# An antibody Fv against SinR

The target is the HTH-type transcriptional regulator SinR from Clostridium.

Target sequence (residues cited without a prefix): MRVKEKRLKRKIKQNELARRVGVSREYIRLIEKGIARNPNNELMKKISDILECSIEELFFSQKEERNNDE

Starting Fv (heavy chain H: and light chain L:, each numbered sequentially): VH: QVQLPESGPRLVKPSETLSLTCSVSGESISSGTSIWTWIRQHPGKGLEWIGNIFSSGLTLYSPSLKTRLTISIDTSKNQFYLRLNSATAADTAVYYCAREPMYYYRRDSGDYGFSVWGQGTTVTVSS VL: DIVMTQSPLSLPVTPGEPASISCRSSQSPLEPDDPSSVDWYLQKPGQSPQLLIYLTSNRASGVPDRFSGSGSGTYFTLKISRVEAEDVGVYYCMQELNDIYTFGQGTKVEIK

Co-folded model of the target and the binder:
């Protein structure tokens, strides 16, 4: 996941992103570390809009395929 | 096994630049799987986070040091660096480099937080 | 500006007895539903720090069961159920908040 790096490039603090999407700052932190792995589609879209970065780039990196191969 | 030896001058004169190198082995910095960190420990005091750098060159700095601080990376040498301008006696400390995993998938790693540290190097700022 | 305050700063212990270290964050109450976590590090004499506990209560790999962490909000505790001679050193709590990493002052645990 690339949420932390993309957020930092836009100079947005964790608590600011959390406030804007309506979740706790700690939940944003856990998303960034890959510990909270399944944010819902609404939350992913809000983060994508704020960071001006596609859901694919933020949550499904080249190292982590978004396909159903589990 | 990841190792992070620190190197650089052990004595720095006041007003000069404190410069250190962390040489990374056992992991490629260019892989982008870790965040590379400088932490220092003042004599008789505790640990202080200085800052970190991503493989992309993106940096985060401690607010107290930000105006004097540069952290940089050279992926071809697998090294990252600390430069602290205008050194004073207050910068006397043991300097550590450390590694934080970028991503904590359970299947990929059991490591968390600052999971690997260098052995530390003492830098004295004195005339 | 987050300050992590540890208590006590010095903790002499007898082997076999329990020990407890507290850590308090000056985290702003402006985010009332923003629970935090802390990590705990041990620096043994002559060694670099090592991770003991992450996310408040999870033991790092190889850390004995006698170490446990707990807490929530702004107050956290590290407990050692039965101190052993190898447990001497300086214990640090650490919090990552808004991309800033802040360590407590350290608690020196020593045999007495």

All structures and binding effects here are predictions from modelled interfaces, not measurements.

## The heavy- and light-chain contact loops

Round 1 makes H:Y105F in CDR-H3, where the tyrosine rests against R37. The mutation is classed as neutral for predicted affinity, and the starting design remains the current lead. The phenylalanine merely grazes E64, which suggests that neither the hydroxyl nor the R37 contact matters much here.

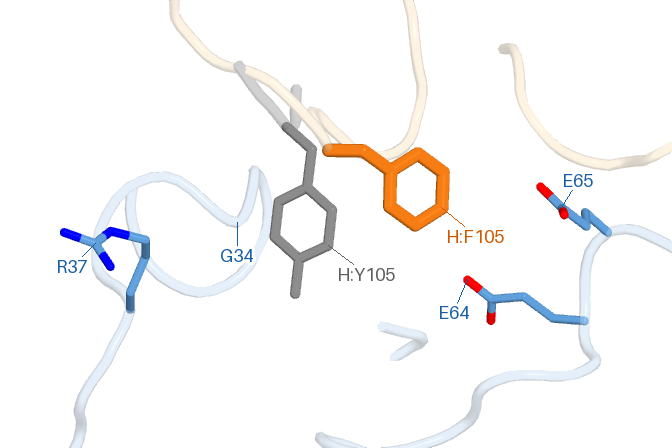
H:Y105F near R37 and E64, with the old side chain in gray, the new one in orange and target residues in blue. In every panel, a dashed line is a polar contact in that particular model; the discussion ignores those that don't recur across predictions.

Round 2 brings H:S56Y/L:D99L. The CDR-H2 serine hydrogen-bonds to E5, while the CDR-L3 aspartate pairs with R7, touches L8 and lies near the like-charged E32. The computed verdict is strongly detrimental. No reliable binding pose emerges; crowding by tyrosine or loss of the salt bridge could be responsible.

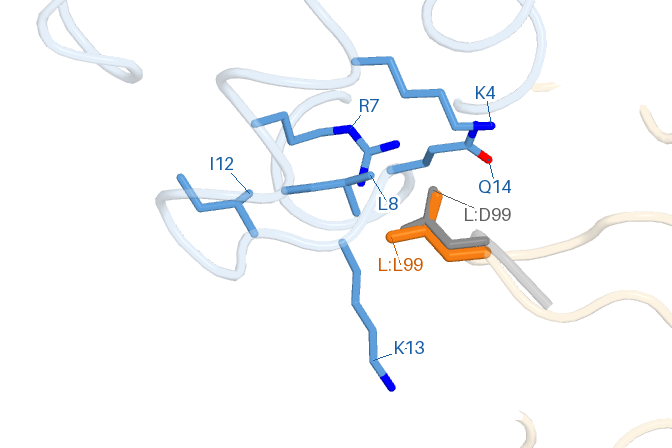
L:D99L overlaid on the lead's pose, near R7 and L8.

Round 3 tries L:S36E/L:L55Y/L:E96L/L:N98A. L:S36 brushes R25 and E26, and L:L55 leans on I35. L:E96 forms salt bridges with K4, R29 and K33, and L:N98 hydrogen-bonds to Q14 and N15. Predicted affinity falls sharply. The model cannot place this variant with confidence. Stripping polar groups from CDR-L3 is a plausible cause, though no mutation is isolated.

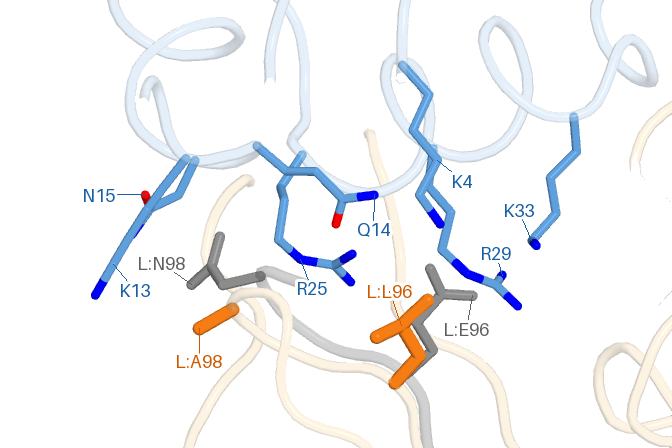
L:E96L/L:N98A overlaid on the lead's pose, near K4, Q14, N15, R29 and K33.

Round 4 looks at H:E100L/H:Y104T in CDR-H3. The glutamate pairs with K33, while the tyrosine lies against K33 and I35 and shares a backbone hydrogen bond with K33. The predicted call is greatly reduced binding. With no dependable pose, the reason is uncertain, but leucine cannot balance the lysine's charge and threonine offers less surface than a ring.

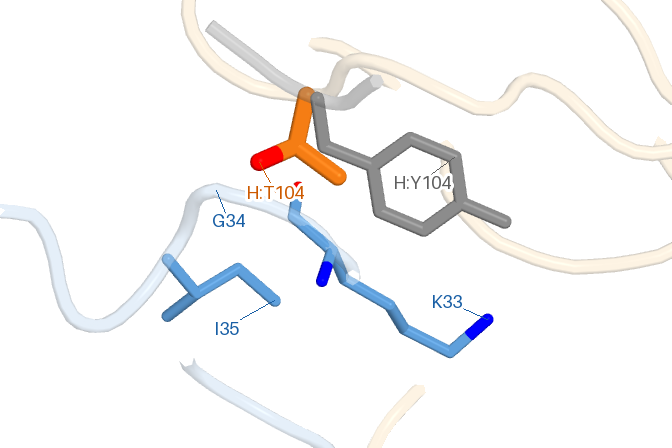
H:Y104T overlaid on the lead's pose, near K33, G34 and I35.

Round 5 combines H:F54Y/H:L58H/H:Y105E/L:D34S. H:F54 covers K4 and L8, H:L58 covers E5 and L8, and H:Y105 meets R37. L:D34 pairs with R25 and hydrogen-bonds to the backbone of R25 and E26. The set is classed as strongly reducing predicted affinity. Its pose is unresolved. Added polarity around the hydrophobic L8 may hurt, as may removing the partner of R25.

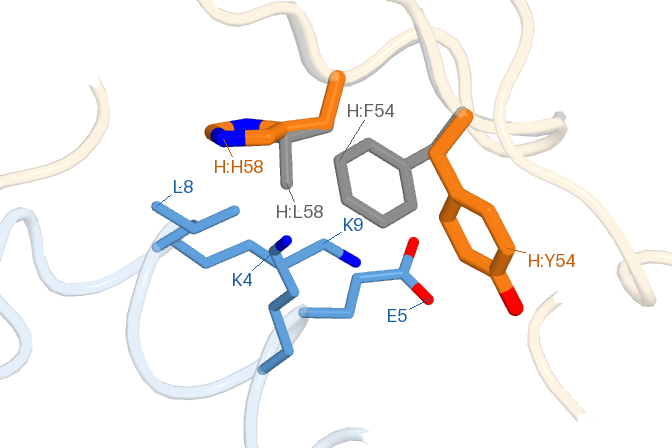
H:F54Y/H:L58H overlaid on the lead's pose, near K4, E5 and L8.

Round 6, H:E100K/H:Y104F, changes the glutamate paired with K33 and the tyrosine lying over K33 and I35. The computed verdict is heavily detrimental, and the lead is unchanged. No trustworthy complex is found. Since phenylalanine keeps the ring, the likelier culprit is the lysine, which would put a positive charge beside K33.

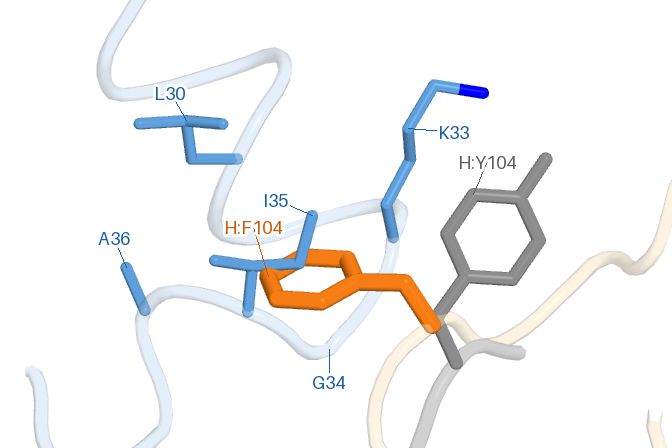
H:Y104F overlaid on the lead's pose, near K33 and I35.

## The CDR3 loops

Round 7 introduces H:Y103D/H:R106P. The tyrosine contacts M1 and hydrogen-bonds to E64; the arginine has no lasting partner. Predicted affinity goes up, and this variant becomes the current lead. H:D103 only skims K33, G34 and Q62, and the proline makes no stable contact. Elsewhere, L:L55 reaches L30 and L:E96 settles against R29, while L:D99 leaves L8. The mutated residues' contacts do not explain the gain; a stiffer, less positive loop may suit this basic surface.

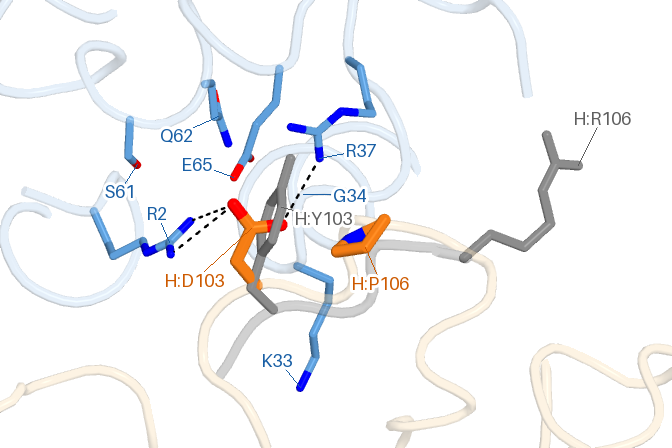
H:Y103D/H:R106P near K33, G34, R37 and Q62.

Round 8 looks at L:L97I, where the leucine lies against R25. The predicted call is enhanced binding, and the mutation joins the lead. Isoleucine keeps the R25 contact, L:N98 gains a hydrogen bond to the Q14 backbone, and L:L55 loses L30. Branching close to the backbone may help position the neighbouring asparagine.

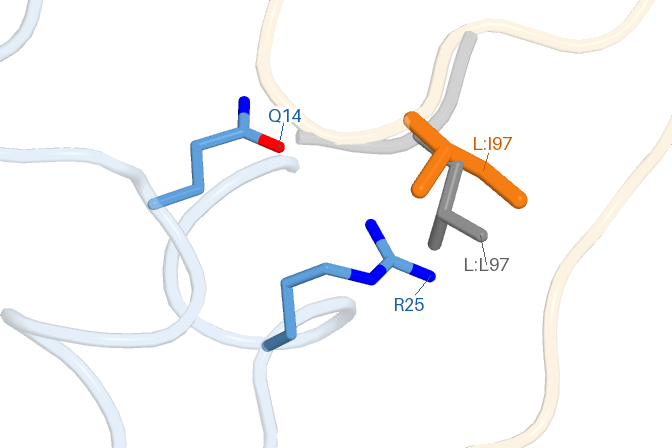
L:L97I near Q14 and R25.

Round 9 makes H:Y104Q/H:P106K/L:S36P/L:D99N. H:Y104 still engages K33 and I35, H:P106 has no regular partner, L:S36 now hydrogen-bonds to R25, and L:D99 pairs with R7. The set is classed as sharply lowering predicted affinity. Glutamine keeps only the backbone bond to K33, lysine lands beside the like-charged R66, and L:P36 loses the bond to R25. L:N99 touches K4 and holds R7 by a hydrogen bond instead of a salt bridge. L:I97 also leaves R25, and L:N98 loses its bonds to the backbone of Q14 and N15. The cost is probably cumulative.

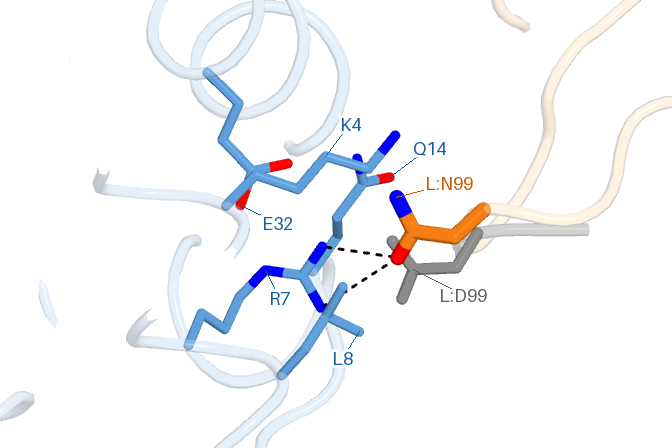
L:D99N near K4, R7 and E32.

Round 10 tries H:E100D/H:P106R/H:R107S/L:I97Q. H:E100 pairs with K33 and L:I97 meets R25, while H:P106 and H:R107 have no persistent contacts. The computed verdict is inconsequential, so the lead stays. Aspartate keeps the salt bridge, glutamine still lies along R25, H:R106 grazes R66 and H:S107 stays free. H:Y112 gains a hydrogen bond to R29 and replaces H:Y104 against K33. Charge seems to matter more than length at H:100, although opposing effects could be cancelling.

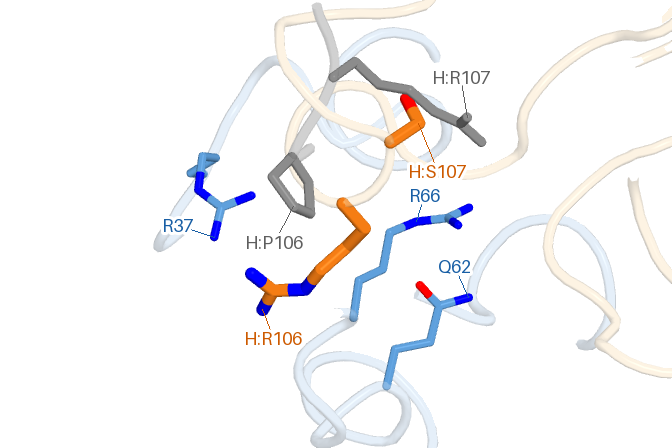
H:P106R/H:R107S near R37, Q62 and R66.

## The surface from R25 to I35

Round 11 brings H:M102G/L:E31D/L:S36G/L:L55I. H:M102 lightly touches M1, E5, E32 and K33, and L:E31 brushes N15. L:S36 hydrogen-bonds to R25, and L:L55 leans on I35. Predicted affinity rises, and all four mutations pass into the current lead.

The pose shifts. L:I55 spans L30 and I35, L:G36 only skims R25 and E26, and H:G102 and L:D31 have no stable partners. H:Y104 leaves K33 and I35 for K63, H:P106 meets R37, and H:Y112 hydrogen-bonds to R29. Fuller hydrophobic contact and the freedom of glycine may both help, but their shares cannot be separated.

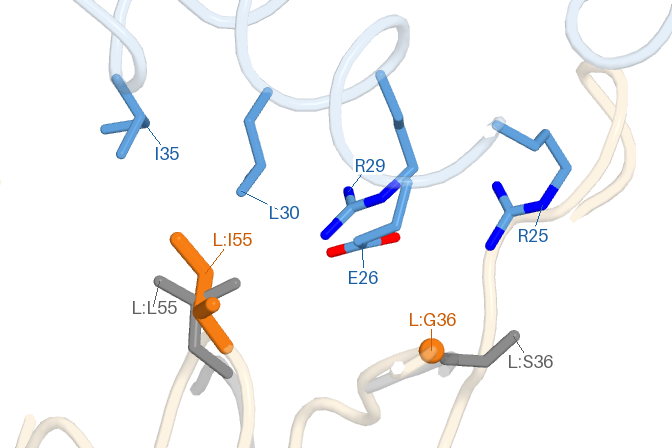
L:L55I/L:S36G near R25, E26, L30 and I35.

Round 12 looks at L:S37R in CDR-L1, where the serine hydrogen-bonds to E26 and R29. The predicted call is reduced binding, and the mutation is dropped. Arginine lies against E26 without forming a salt bridge, and the serine's hydrogen bonds are gone. L:D34 gains a bond to the E26 backbone, but H:P106 loses R37 and L:I55 loses L30. A small hydroxyl apparently suits this pair of opposite charges better than a long cation.

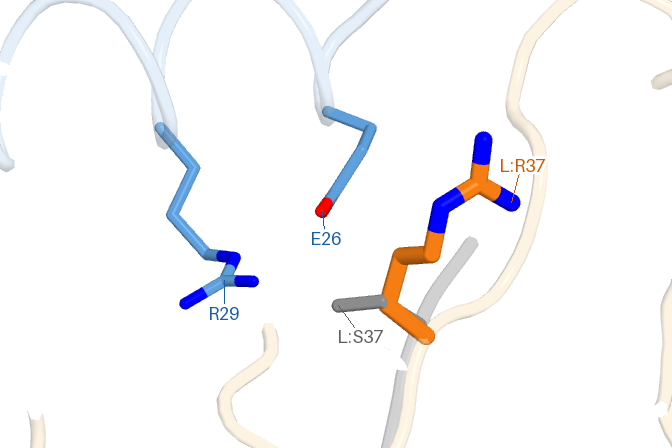
L:S37R near E26 and R29.

Round 13 makes L:D34K/L:E96Q. The aspartate pairs with R25 while sitting near the like-charged E26, and the glutamate bridges K4, R29 and K33. The pair is classed as greatly weakening predicted affinity. No credible pose results. Any relief near E26 is probably outweighed by setting lysine against R25, neutralizing L:96, or both.

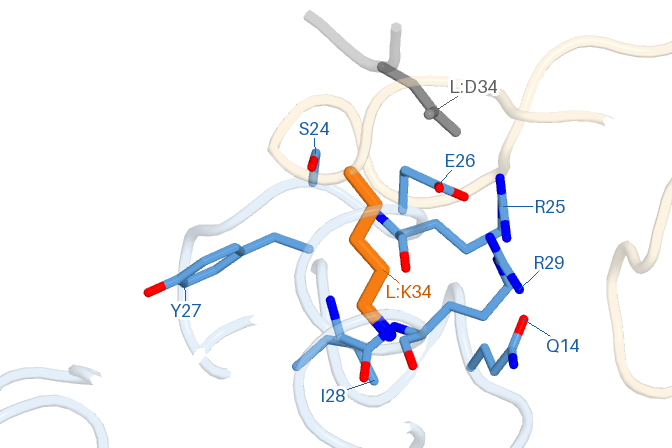
L:D34K overlaid on the lead's pose, near R25 and E26.

## The loops facing K4, E5 and K33

Round 14 tries H:S56V/H:D108G. The serine hydrogen-bonds to E5, and the CDR-H3 aspartate has no consistent contact. The computed verdict is detrimental. Valine only grazes E5 and glycine only grazes R37, while H:F54 loses its contact with E5 and H:Y112 its bond to R29. The missing hydroxyl is a likely cause, in keeping with round 2, though glycine may also loosen CDR-H3.

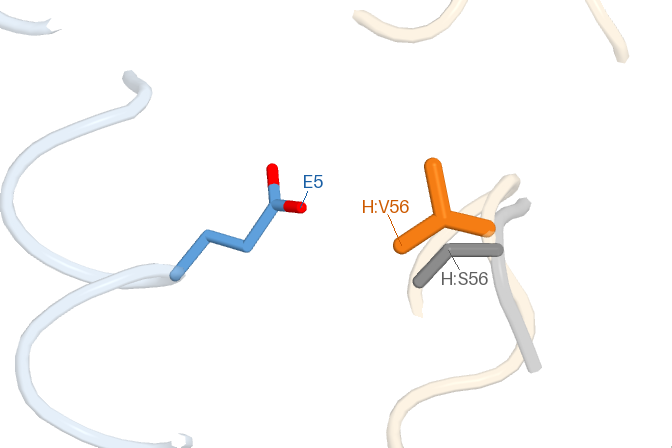
H:S56V beside E5.

Round 15 introduces H:Y105S/L:E96R. The tyrosine now rests on F59, and the glutamate sits among K4, R29 and K33. Predicted affinity drops steeply. The model finds no convincing placement. An arginine amid these positive charges should be repelled, and losing the aromatic contact may add to the cost.

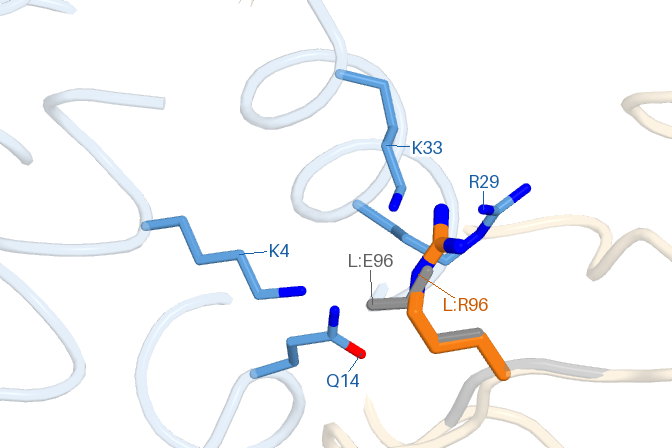
L:E96R overlaid on the lead's pose, near K4, R29 and K33.

Round 16 looks at L:E96I alone, at the same glutamate that bridges K4, R29 and K33. The predicted call is much weaker binding, and the lead is retained. Again no pose is reliable, and here a single mutation suffices. Leucine, glutamine, arginine and isoleucine all lack the carboxylate, which is probably what holds this basic cluster.

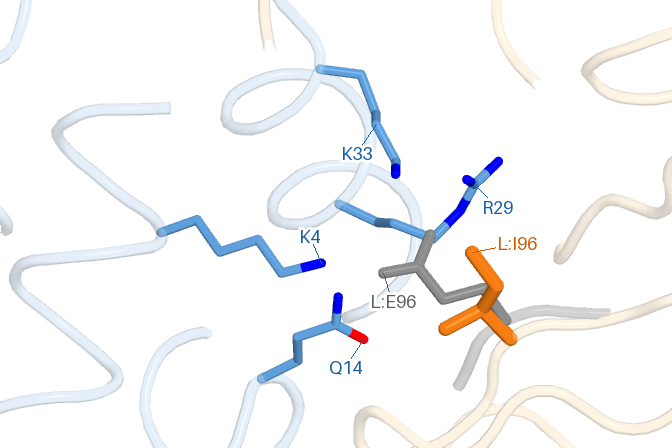
L:E96I overlaid on the lead's pose, near K4, R29 and K33.

Round 17 makes H:G102Y/H:D103W. The glycine has no stable partner, and the aspartate now lies against M1 and R2. The pair is classed as neutral for predicted affinity and is not carried forward. Tyrosine contacts R2 and E5 and hydrogen-bonds to the E5 backbone, while tryptophan covers K33 and G34. H:Y104 trades K63 for a backbone bond to R37. The loop seems to accommodate large rings by exchanging contacts, with no clear gain.

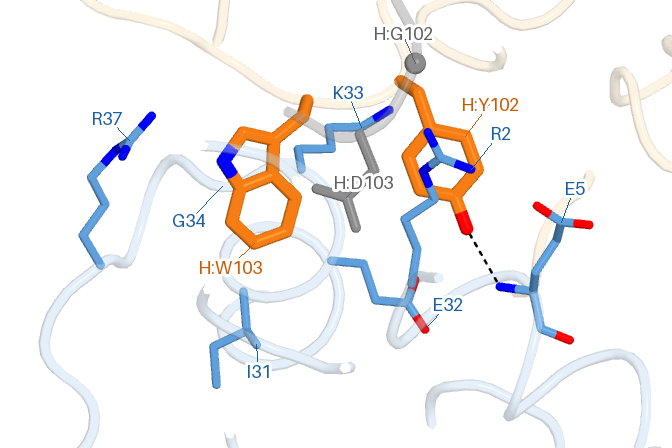
H:G102Y/H:D103W near R2, E5, K33 and G34.

## The whole interface

The best design is the lead from round 11, carrying H:M102G/H:Y103D/H:R106P/L:E31D/L:S36G/L:L55I/L:L97I. It is predicted to bind far better than the starting Fv, with a confidently modelled interface.

Final sequence: VH: QVQLPESGPRLVKPSETLSLTCSVSGESISSGTSIWTWIRQHPGKGLEWIGNIFSSGLTLYSPSLKTRLTISIDTSKNQFYLRLNSATAADTAVYYCAREPGDYYPRDSGDYGFSVWGQGTTVTVSS VL: DIVMTQSPLSLPVTPGEPASISCRSSQSPLDPDDPGSVDWYLQKPGQSPQLLIYITSNRASGVPDRFSGSGSGTYFTLKISRVEAEDVGVYYCMQEINDIYTFGQGTKVEIK

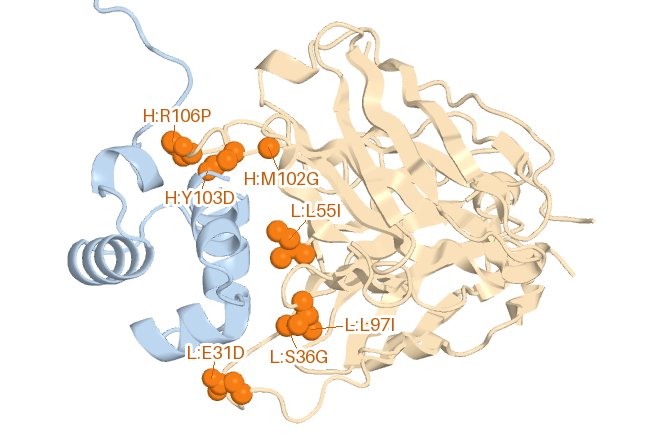
The final complex, with SinR in pale blue, the Fv in pale orange and side chains that differ from the start as orange spheres.

The predictions favor acids facing this target's basic residues. The evidence is clearest for L:E96, among K4, R29 and K33. Combined mutations also point to glutamate or aspartate at H:100 for K33, L:D34 for R25, and L:D99 for K4 and R7.

Around these charges, the models favor small hydroxyls at H:56 for E5 and at L:37 for E26 and R29, with L:N98 bonding to the backbone of Q14 and N15. Isoleucine at L:97 suits R25. The remaining hydrophobic contacts, less directly tested, come from L:I55 over L30 and I35, and from H:F54, H:L58 and H:L60 around L8.

The middle of CDR-H3 appears more adaptable, but added bulk there brings no predicted advantage. The changes to avoid are neutralizing or reversing the paired acids, placing cations beside the target's lysines and arginines, and replacing the hydrogen-bonding serines H:S56 and L:S37 with larger side chains.